The target is the lactose phosphotransferase system repressor from Bacillota.

Target sequence: MSKSLTADRRNRIAQILMKEGSIKVGNLSERFGVSTETIRKDIIYLEEEGIATKSHGGAIAKSDFVERPLNVKESEHADAKAAIATAAIRLIQPGAAVILDTGSTTGAIARQLLLKEGLTIFTNSVTIAAMLAESDNAVYLFGGLVRSSSKAAVGDWATGALAAVHADIAFLGSDGFKGLAGPSTLSYEEAEFKKKVIAASTATYTVCDSSKCQSAGLFAYAGWKDVTGLIIDQNIQESAAEDISRETKLILAKN

Starting nanobody, numbered sequentially along its chain: EVQLVESGGGVVQPGGSLRLSCAASGFTSDIRFMYWYRQAAGIERELIASIYNGDFTTYVDSVKGRFTISRDNSENTMYLQMNSLRAEDTGLYYCAAKEVEEDDDVVVINPLYWGQGTLVTVSS

Here is the predicted structure of the unmutated complex.
Amino acid sequence: MSKSLTADRRNRIAQILMKEGSIKVGNLSERFGVSTETIRKDIIYLEEEGIATKSHGGAIAKSDFVERPLNVKESEHADAKAAIATAAIRLIQPGAAVILDTGSTTGAIARQLLLKEGLTIFTNSVTIAAMLAESDNAVYLFGGLVRSSSKAAVGDWATGALAAVHADIAFLGSDGFKGLAGPSTLSYEEAEFKKKVIAASTATYTVCDSSKCQSAGLFAYAGWKDVTGLIIDQNIQESAAEDISRETKLILAKN
Amino acid sequence: EVQLVESGGGVVQPGGSLRLSCAASGFTSDIRFMYWYRQAAGIERELIASIYNGDFTTYVDSVKGRFTISRDNSENTMYLQMNSLRAEDTGLYYCAAKEVEEDDDVVVINPLYWGQGTLVTVSS
């Protein structure tokens, strides 16, 4: 029926750690109205799950799960993201309806779409919408609560608006897929938006650079069979490429 | 269009042999991997043998030493020689292939293409 109060609290603590990178026992005790002993048990649980590391008076998120700001991600692996973007735009037909979610890789796609015209582009990214508003394409921005780290609009306004949309093709970023049967992301709300994008689109491609073979998000948004393909740079590990290409189309972008 | 057609299945006694064939047609680019999969009743399809570029073969432990995968140099036909057959080898045998397309900008690896399967029954 209802969730365990302990399980719900632990999930909320994990979300805070993902967003803020660290937190103190006293702050969590105040936020949740529980004893510091209770919070310390929660931190031990999260440490055992591989999500947190205990520190003086609190916990820090393991670096694997710290969500980095969009502007930092944009400078990382820029050549790979440009090559991925070049491969992605080849899939877009004239006059297509396109969905771009939020991310540095989809931002690279958007940057190349500045040179295109006649498309209808839907996005939940404040950054992509602002960029493409200057282009000769129609741009629709889904509203919602804007996440400061990614500038993604999320929540019921965004997913509600998406229910009235059908796209020919969608491009979705990922925070990683190491050890997983499909792409994942660090934000629950972004994962829920991505699931709805898949349902709204004829074709859906996950787009990410090959470093994402070495990381995983907390929330899977698809299995590889649920997407049309993965667009990734040539440096993907052979074992990952073998496993993924059994399930979905794999497009290796050349630098 | 791409087609894989298996043949050579049938009924055989334990200890007997069968040779399966998989004829491939309609591929427009390089077929780098070909595979044999087996599906017993009530079980998920399992990979049992693979061949890469005609040279490098792999097998699951349950068939090593009994089954041999091979491929014609023309790349039109793959074979599975099955010796010392056991009752546990009964199932539907599928051929699969991986097609790779390449140009200056991308390498595209398509999802596996599948045949319709050929039935092998090992019973006395």

All structures and binding outcomes here are computational predictions, not assay results.

## Mutant 1: V107T and N110S

If V107T and N110S are introduced into the binder's CDR3, the predicted verdict is improvement. Like valine, T107 rests against target L252 and shares a backbone hydrogen bond with it, while binder position 110 remains peripheral. The contacts do not explain the gain, and neither substitution can be credited alone. This mutant becomes the parent, the best design so far and the base for further substitutions.

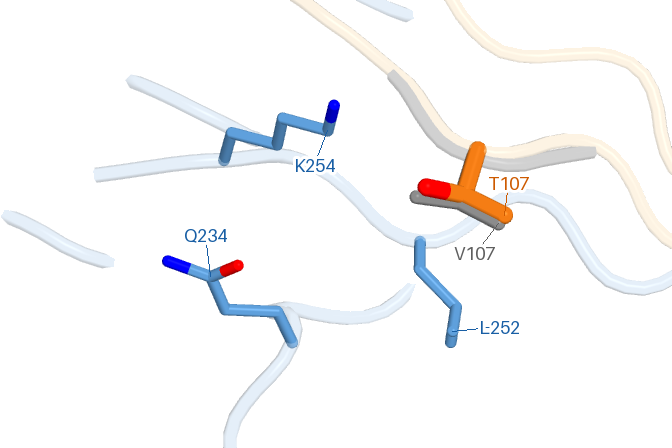
V107T near target Q234, L252 and K254, with the old side chain gray, the new one orange and target residues blue. Each close-up shows one of several predicted models, with close polar atoms joined by dashes; only those that persist from model to model count as bonds in the text.

## Mutant 2: I109P and S110Y

If we introduce I109P and S110Y in CDR3, we see far looser predicted binding, and the mutant cannot be placed reliably on the target. In the parent, I109 lies against target L250, and their backbones share a hydrogen bond. Proline lacks an amide hydrogen and suits strand pairing poorly, making it the likelier culprit. The parent stays.

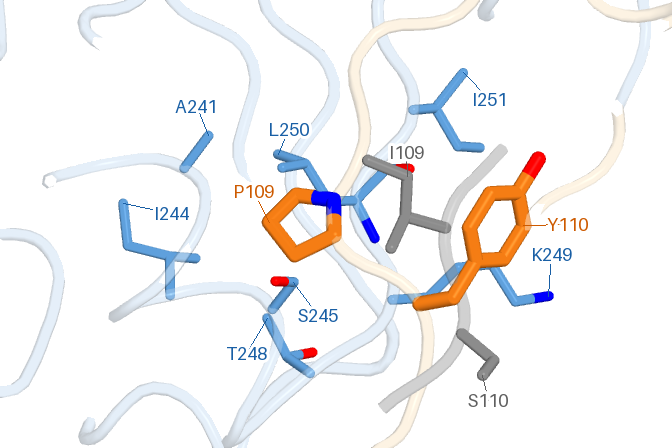
I109P and S110Y, overlaid on the parent's pose, near target S245, K249 and L250.

## Mutant 3: Y35K and D104A

For Y35K in CDR1 with D104A in CDR3, computed affinity declines from the parent's. Binder Y35, hydrogen-bonded to target E242 in the starting design, only grazes it in the parent, and K35 finds no stable partner despite its complementary charge. Binder position 104 brushes target K254 either way. Such marginal contacts leave the decline unexplained, and both substitutions are dropped.

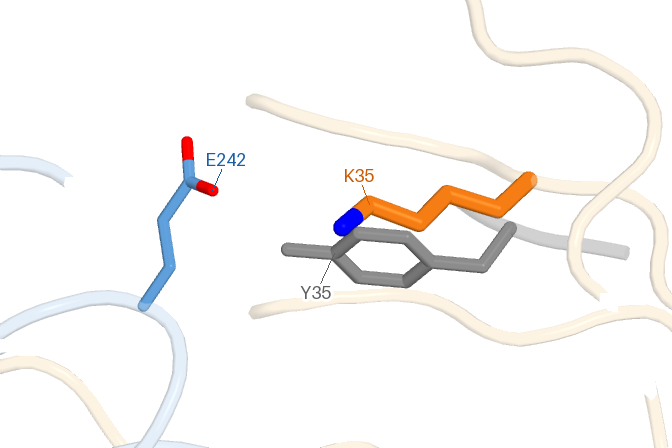
Y35K near target E242.

## Mutant 4: V106T

With V106T in place in CDR3, predicted binding stays level. Threonine has nearly valine's branched shape and sits against the same target residues, A87 and I251. This small nonpolar patch apparently tolerates a hydroxyl without rewarding it. The parent keeps V106.

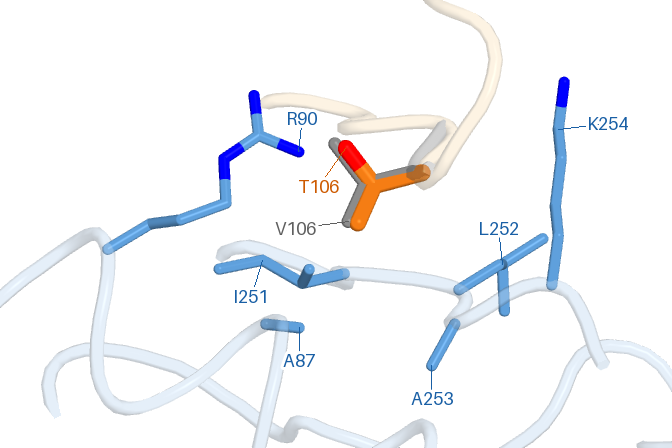
V106T beside target A87 and I251.

## Mutant 5: D103L and D104Y

The modeled complex suggests that D103L and D104Y in CDR3 leave binding about unchanged. L103 gives up the salt bridge to target R90 but retains the backbone hydrogen bond to target K254. Binder Y104 stays marginal, and binder E102 loses its packing against K254. The bridge may be dispensable because binder D105 also pairs with R90. Neither substitution is kept.

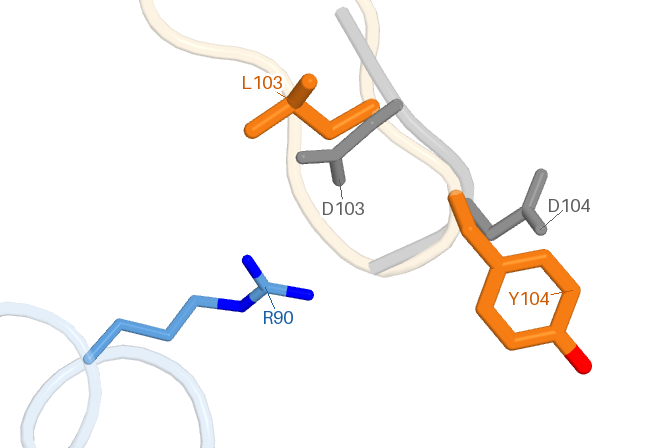
D103L and D104Y near target R90.

## Mutant 6: K98Q and S110Y

If K98Q and S110Y are made in CDR3, the predicted verdict is improvement. Binder K98 touches and hydrogen-bonds to target S245; Q98, whose amide can both donate and accept, keeps a hydrogen bond and adds another to that residue's backbone. Y110 lies against target K249, where serine offered little contact. Either change could contribute, and this mutant becomes the parent. The tolerance of tyrosine here further implicates proline in mutant 2.

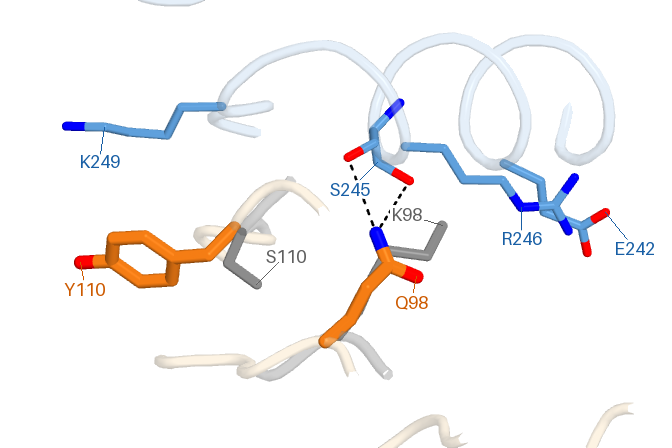
K98Q and S110Y near target E242, S245, R246 and K249.

## Mutant 7: E102D and T107I

If we introduce E102D and T107I in CDR3, we see steady predicted binding. The shorter D102 keeps the salt bridge to target K254 but no longer lies against it. I107 preserves both backbone pairing and packing with target L252 and also reaches K254. These small changes may cancel, or both may be unimportant. The parent stands.

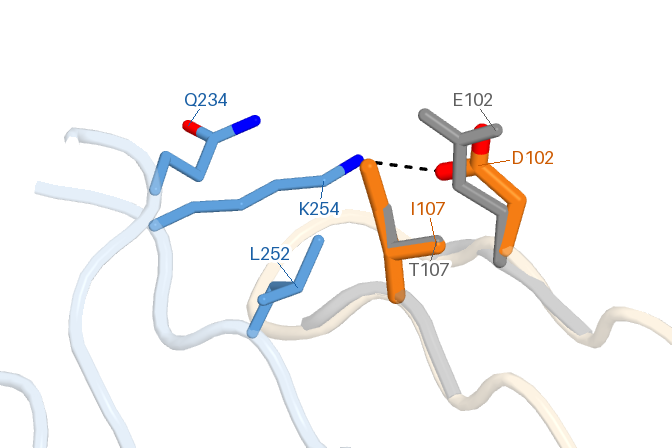
T107I and E102D near target Q234, L252 and K254.

## Mutant 8: Q98R and P111N

For Q98R with P111N in CDR3, computed affinity falls far below the parent's. R98 retains both hydrogen bonds to target S245. Binder P111 touches target T248 and K249, whereas N111 reaches only T248. One lost contact hardly explains so large a decline; removing proline may also loosen the loop, and arginine brings positive charge near target R246. The pair is discarded.

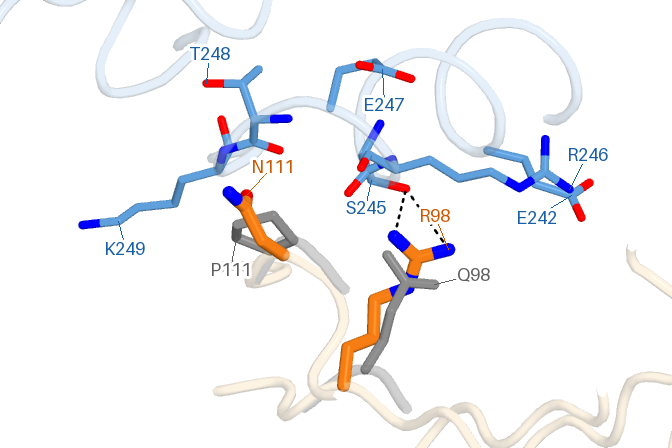
P111N and Q98R near target S245, R246, T248 and K249.

## Mutant 9: Y110S

With Y110S in place, predicted binding stays level. This CDR3 reversion removes the packing against target K249 and leaves only a glancing contact with target S245. The result differs from mutant 1 by K98Q alone, so glutamine probably supplies most of the gain in mutant 6. The parent retains Y110.

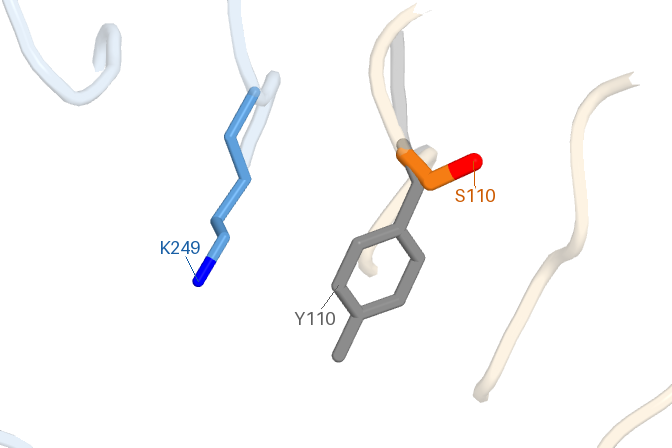
Y110S beside target K249.

## Mutant 10: T107A and P111L

The modeled complex suggests that T107A and P111L in CDR3 loosen binding. A107 keeps the backbone hydrogen bond to target L252 but loses the side-chain packing, while L111 touches target E247 and T248 instead of T248 and K249. Binder I109 gains contact with L252, and binder D105 loses its bridge to target R90, suggesting that the loop shifts. Either substitution could be responsible, and neither is kept.

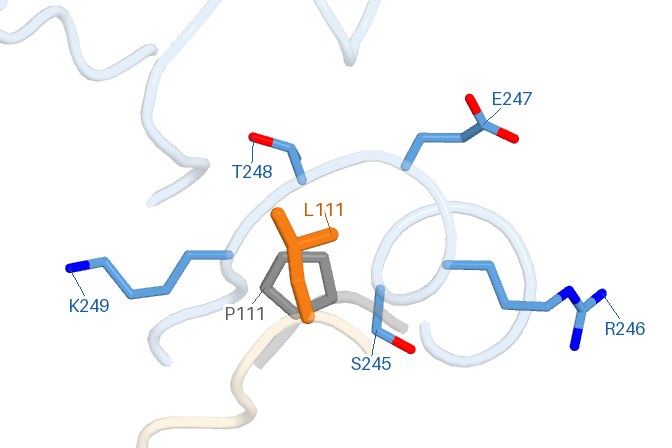
P111L near target E247, T248 and K249.

## Mutant 11: Q98S and V108F

If Q98S and V108F are introduced in CDR3, the predicted verdict is impairment. S98, presumably too short, loses both hydrogen bonds to target S245. F108 still touches target I251 but trades K249 for R90. Binder Y35 and V106 gain contacts with target R246 and R90, respectively. However, binder D105 loses its R90 bridge, and binder V106 and P111 lose target I251 and T248. Both the missing hydrogen bonds and crowding by the ring may matter. The parent stays.

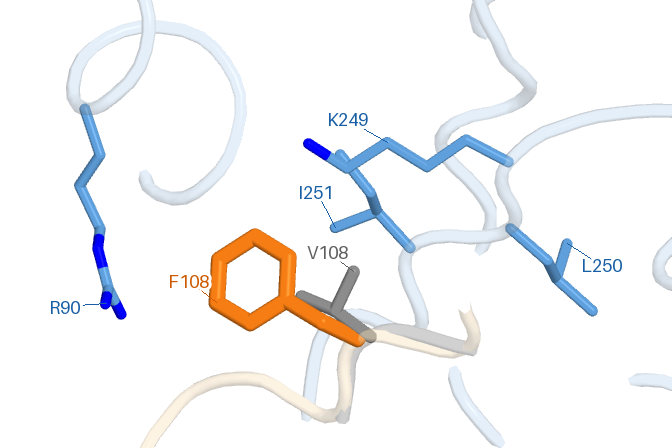
V108F among target R90, K249, L250 and I251.

## Mutant 12: E102D and V108I

If we introduce E102D and V108I in CDR3, predicted binding holds steady. D102 again keeps the salt bridge to target K254 without the packing. I108 meets target K249 and I251 just as valine does, so the site seems to accept one more carbon in a branched aliphatic chain. Neither substitution is carried forward.

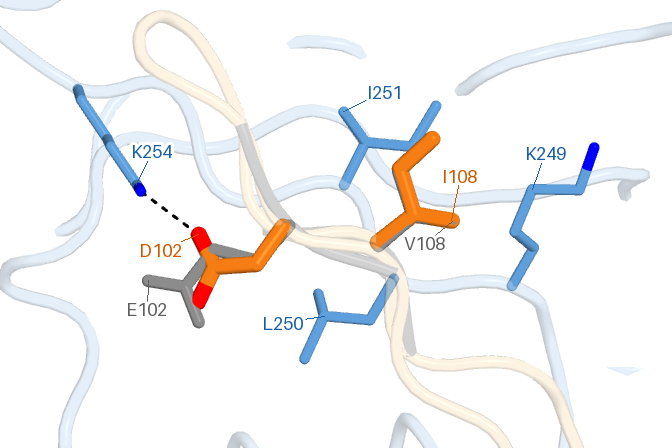
V108I and E102D near target K249, I251 and K254.

## Mutant 13: Y52K

For Y52K in CDR2, computed affinity improves on the parent's. Tyrosine has no persistent contact with the target, whereas the flexible, positively charged lysine forms a salt bridge with E238 on a target helix. The substitution acts alone, and this new charge pair is the likely reason for the gain. The mutant becomes the parent.

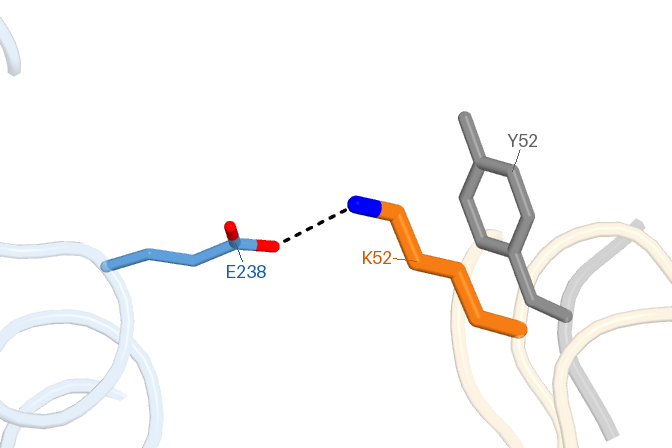
Y52K beside target E238.

## Mutant 14: Q98W and D105W

With Q98W and D105W in place in CDR3, predicted binding falls sharply. W98 loses both hydrogen bonds to target S245 and scarcely reaches it. W105 keeps the backbone pairing with target K254 but exchanges the R90 salt bridge for packing against target T86 and R90. The bridge from binder K52 to target E238 also disappears. The bulky rings appear to be poor replacements for these polar interactions, though their effects cannot be separated. Both are dropped.

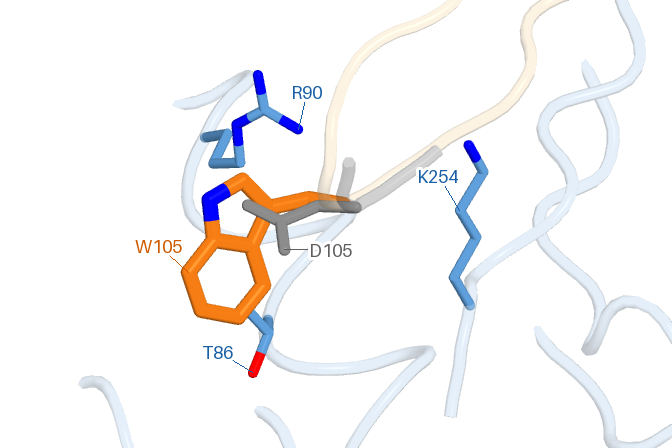
D105W near target T86, R90 and K254.

## Mutant 15: D105N and Y110W

The modeled complex suggests that D105N and Y110W in CDR3 make little difference to binding. N105 loses the salt bridge to target R90 but keeps the backbone hydrogen bond to target K254, and W110 rests on target K249 as tyrosine does. Losing this bridge is therefore unlikely, by itself, to explain mutants 10, 11 and 14. The parent stands.

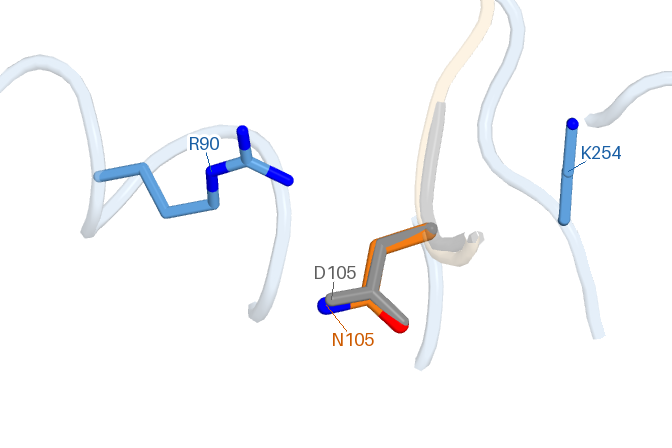
D105N near target R90 and K254.

## What the target favors

The best design is mutant 13, which carries Y52K, K98Q, V107T and N110Y and is predicted to bind far better than the starting nanobody.

Final sequence: EVQLVESGGGVVQPGGSLRLSCAASGFTSDIRFMYWYRQAAGIERELIASIKNGDFTTYVDSVKGRFTISRDNSENTMYLQMNSLRAEDTGLYYCAAQEVEEDDDVTVIYPLYWGQGTLVTVSS

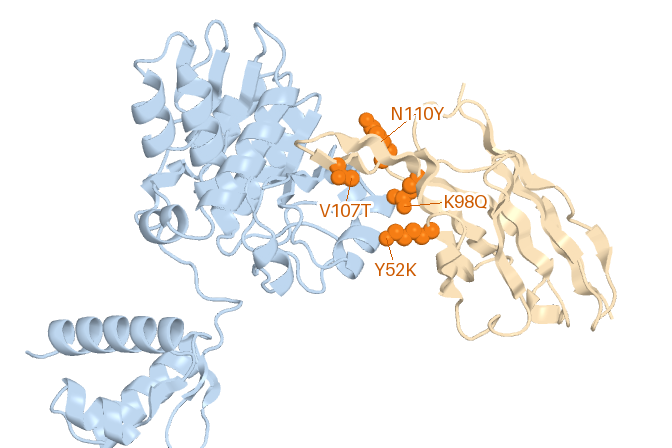
The final complex, with the target pale blue, the binder pale orange and side chains that differ from the start as orange spheres.

The predictions favor a CDR3 that runs alongside the target's terminal strand, with binder positions 105, 107 and 109 making backbone hydrogen bonds to target K254, L252 and L250. Compact, branched side chains suit this stretch of the binder: valine or threonine at 106, threonine or isoleucine at 107, valine or isoleucine at 108, and isoleucine at 109. Binder P111 and L112 extend the packing over target T248, K249 and R246.

Around this core, the predictions favor lysine at binder position 52 to pair with target E238, and glutamine at 98 to hydrogen-bond with target S245. Either acidic residue at 102 serves target K254. The aspartates at 103 and 105 both engage target R90, though either seems dispensable while the other remains. Position 110 accepts serine or an aromatic residue.

The predictions argue against proline at binder position 109, replacing P111, trimming 107 to alanine, large rings at 98, 105 or 108, arginine or serine at 98, and Y35K with D104A. Each of these cautions comes from a double mutant, so the blame on any single substitution remains an inference.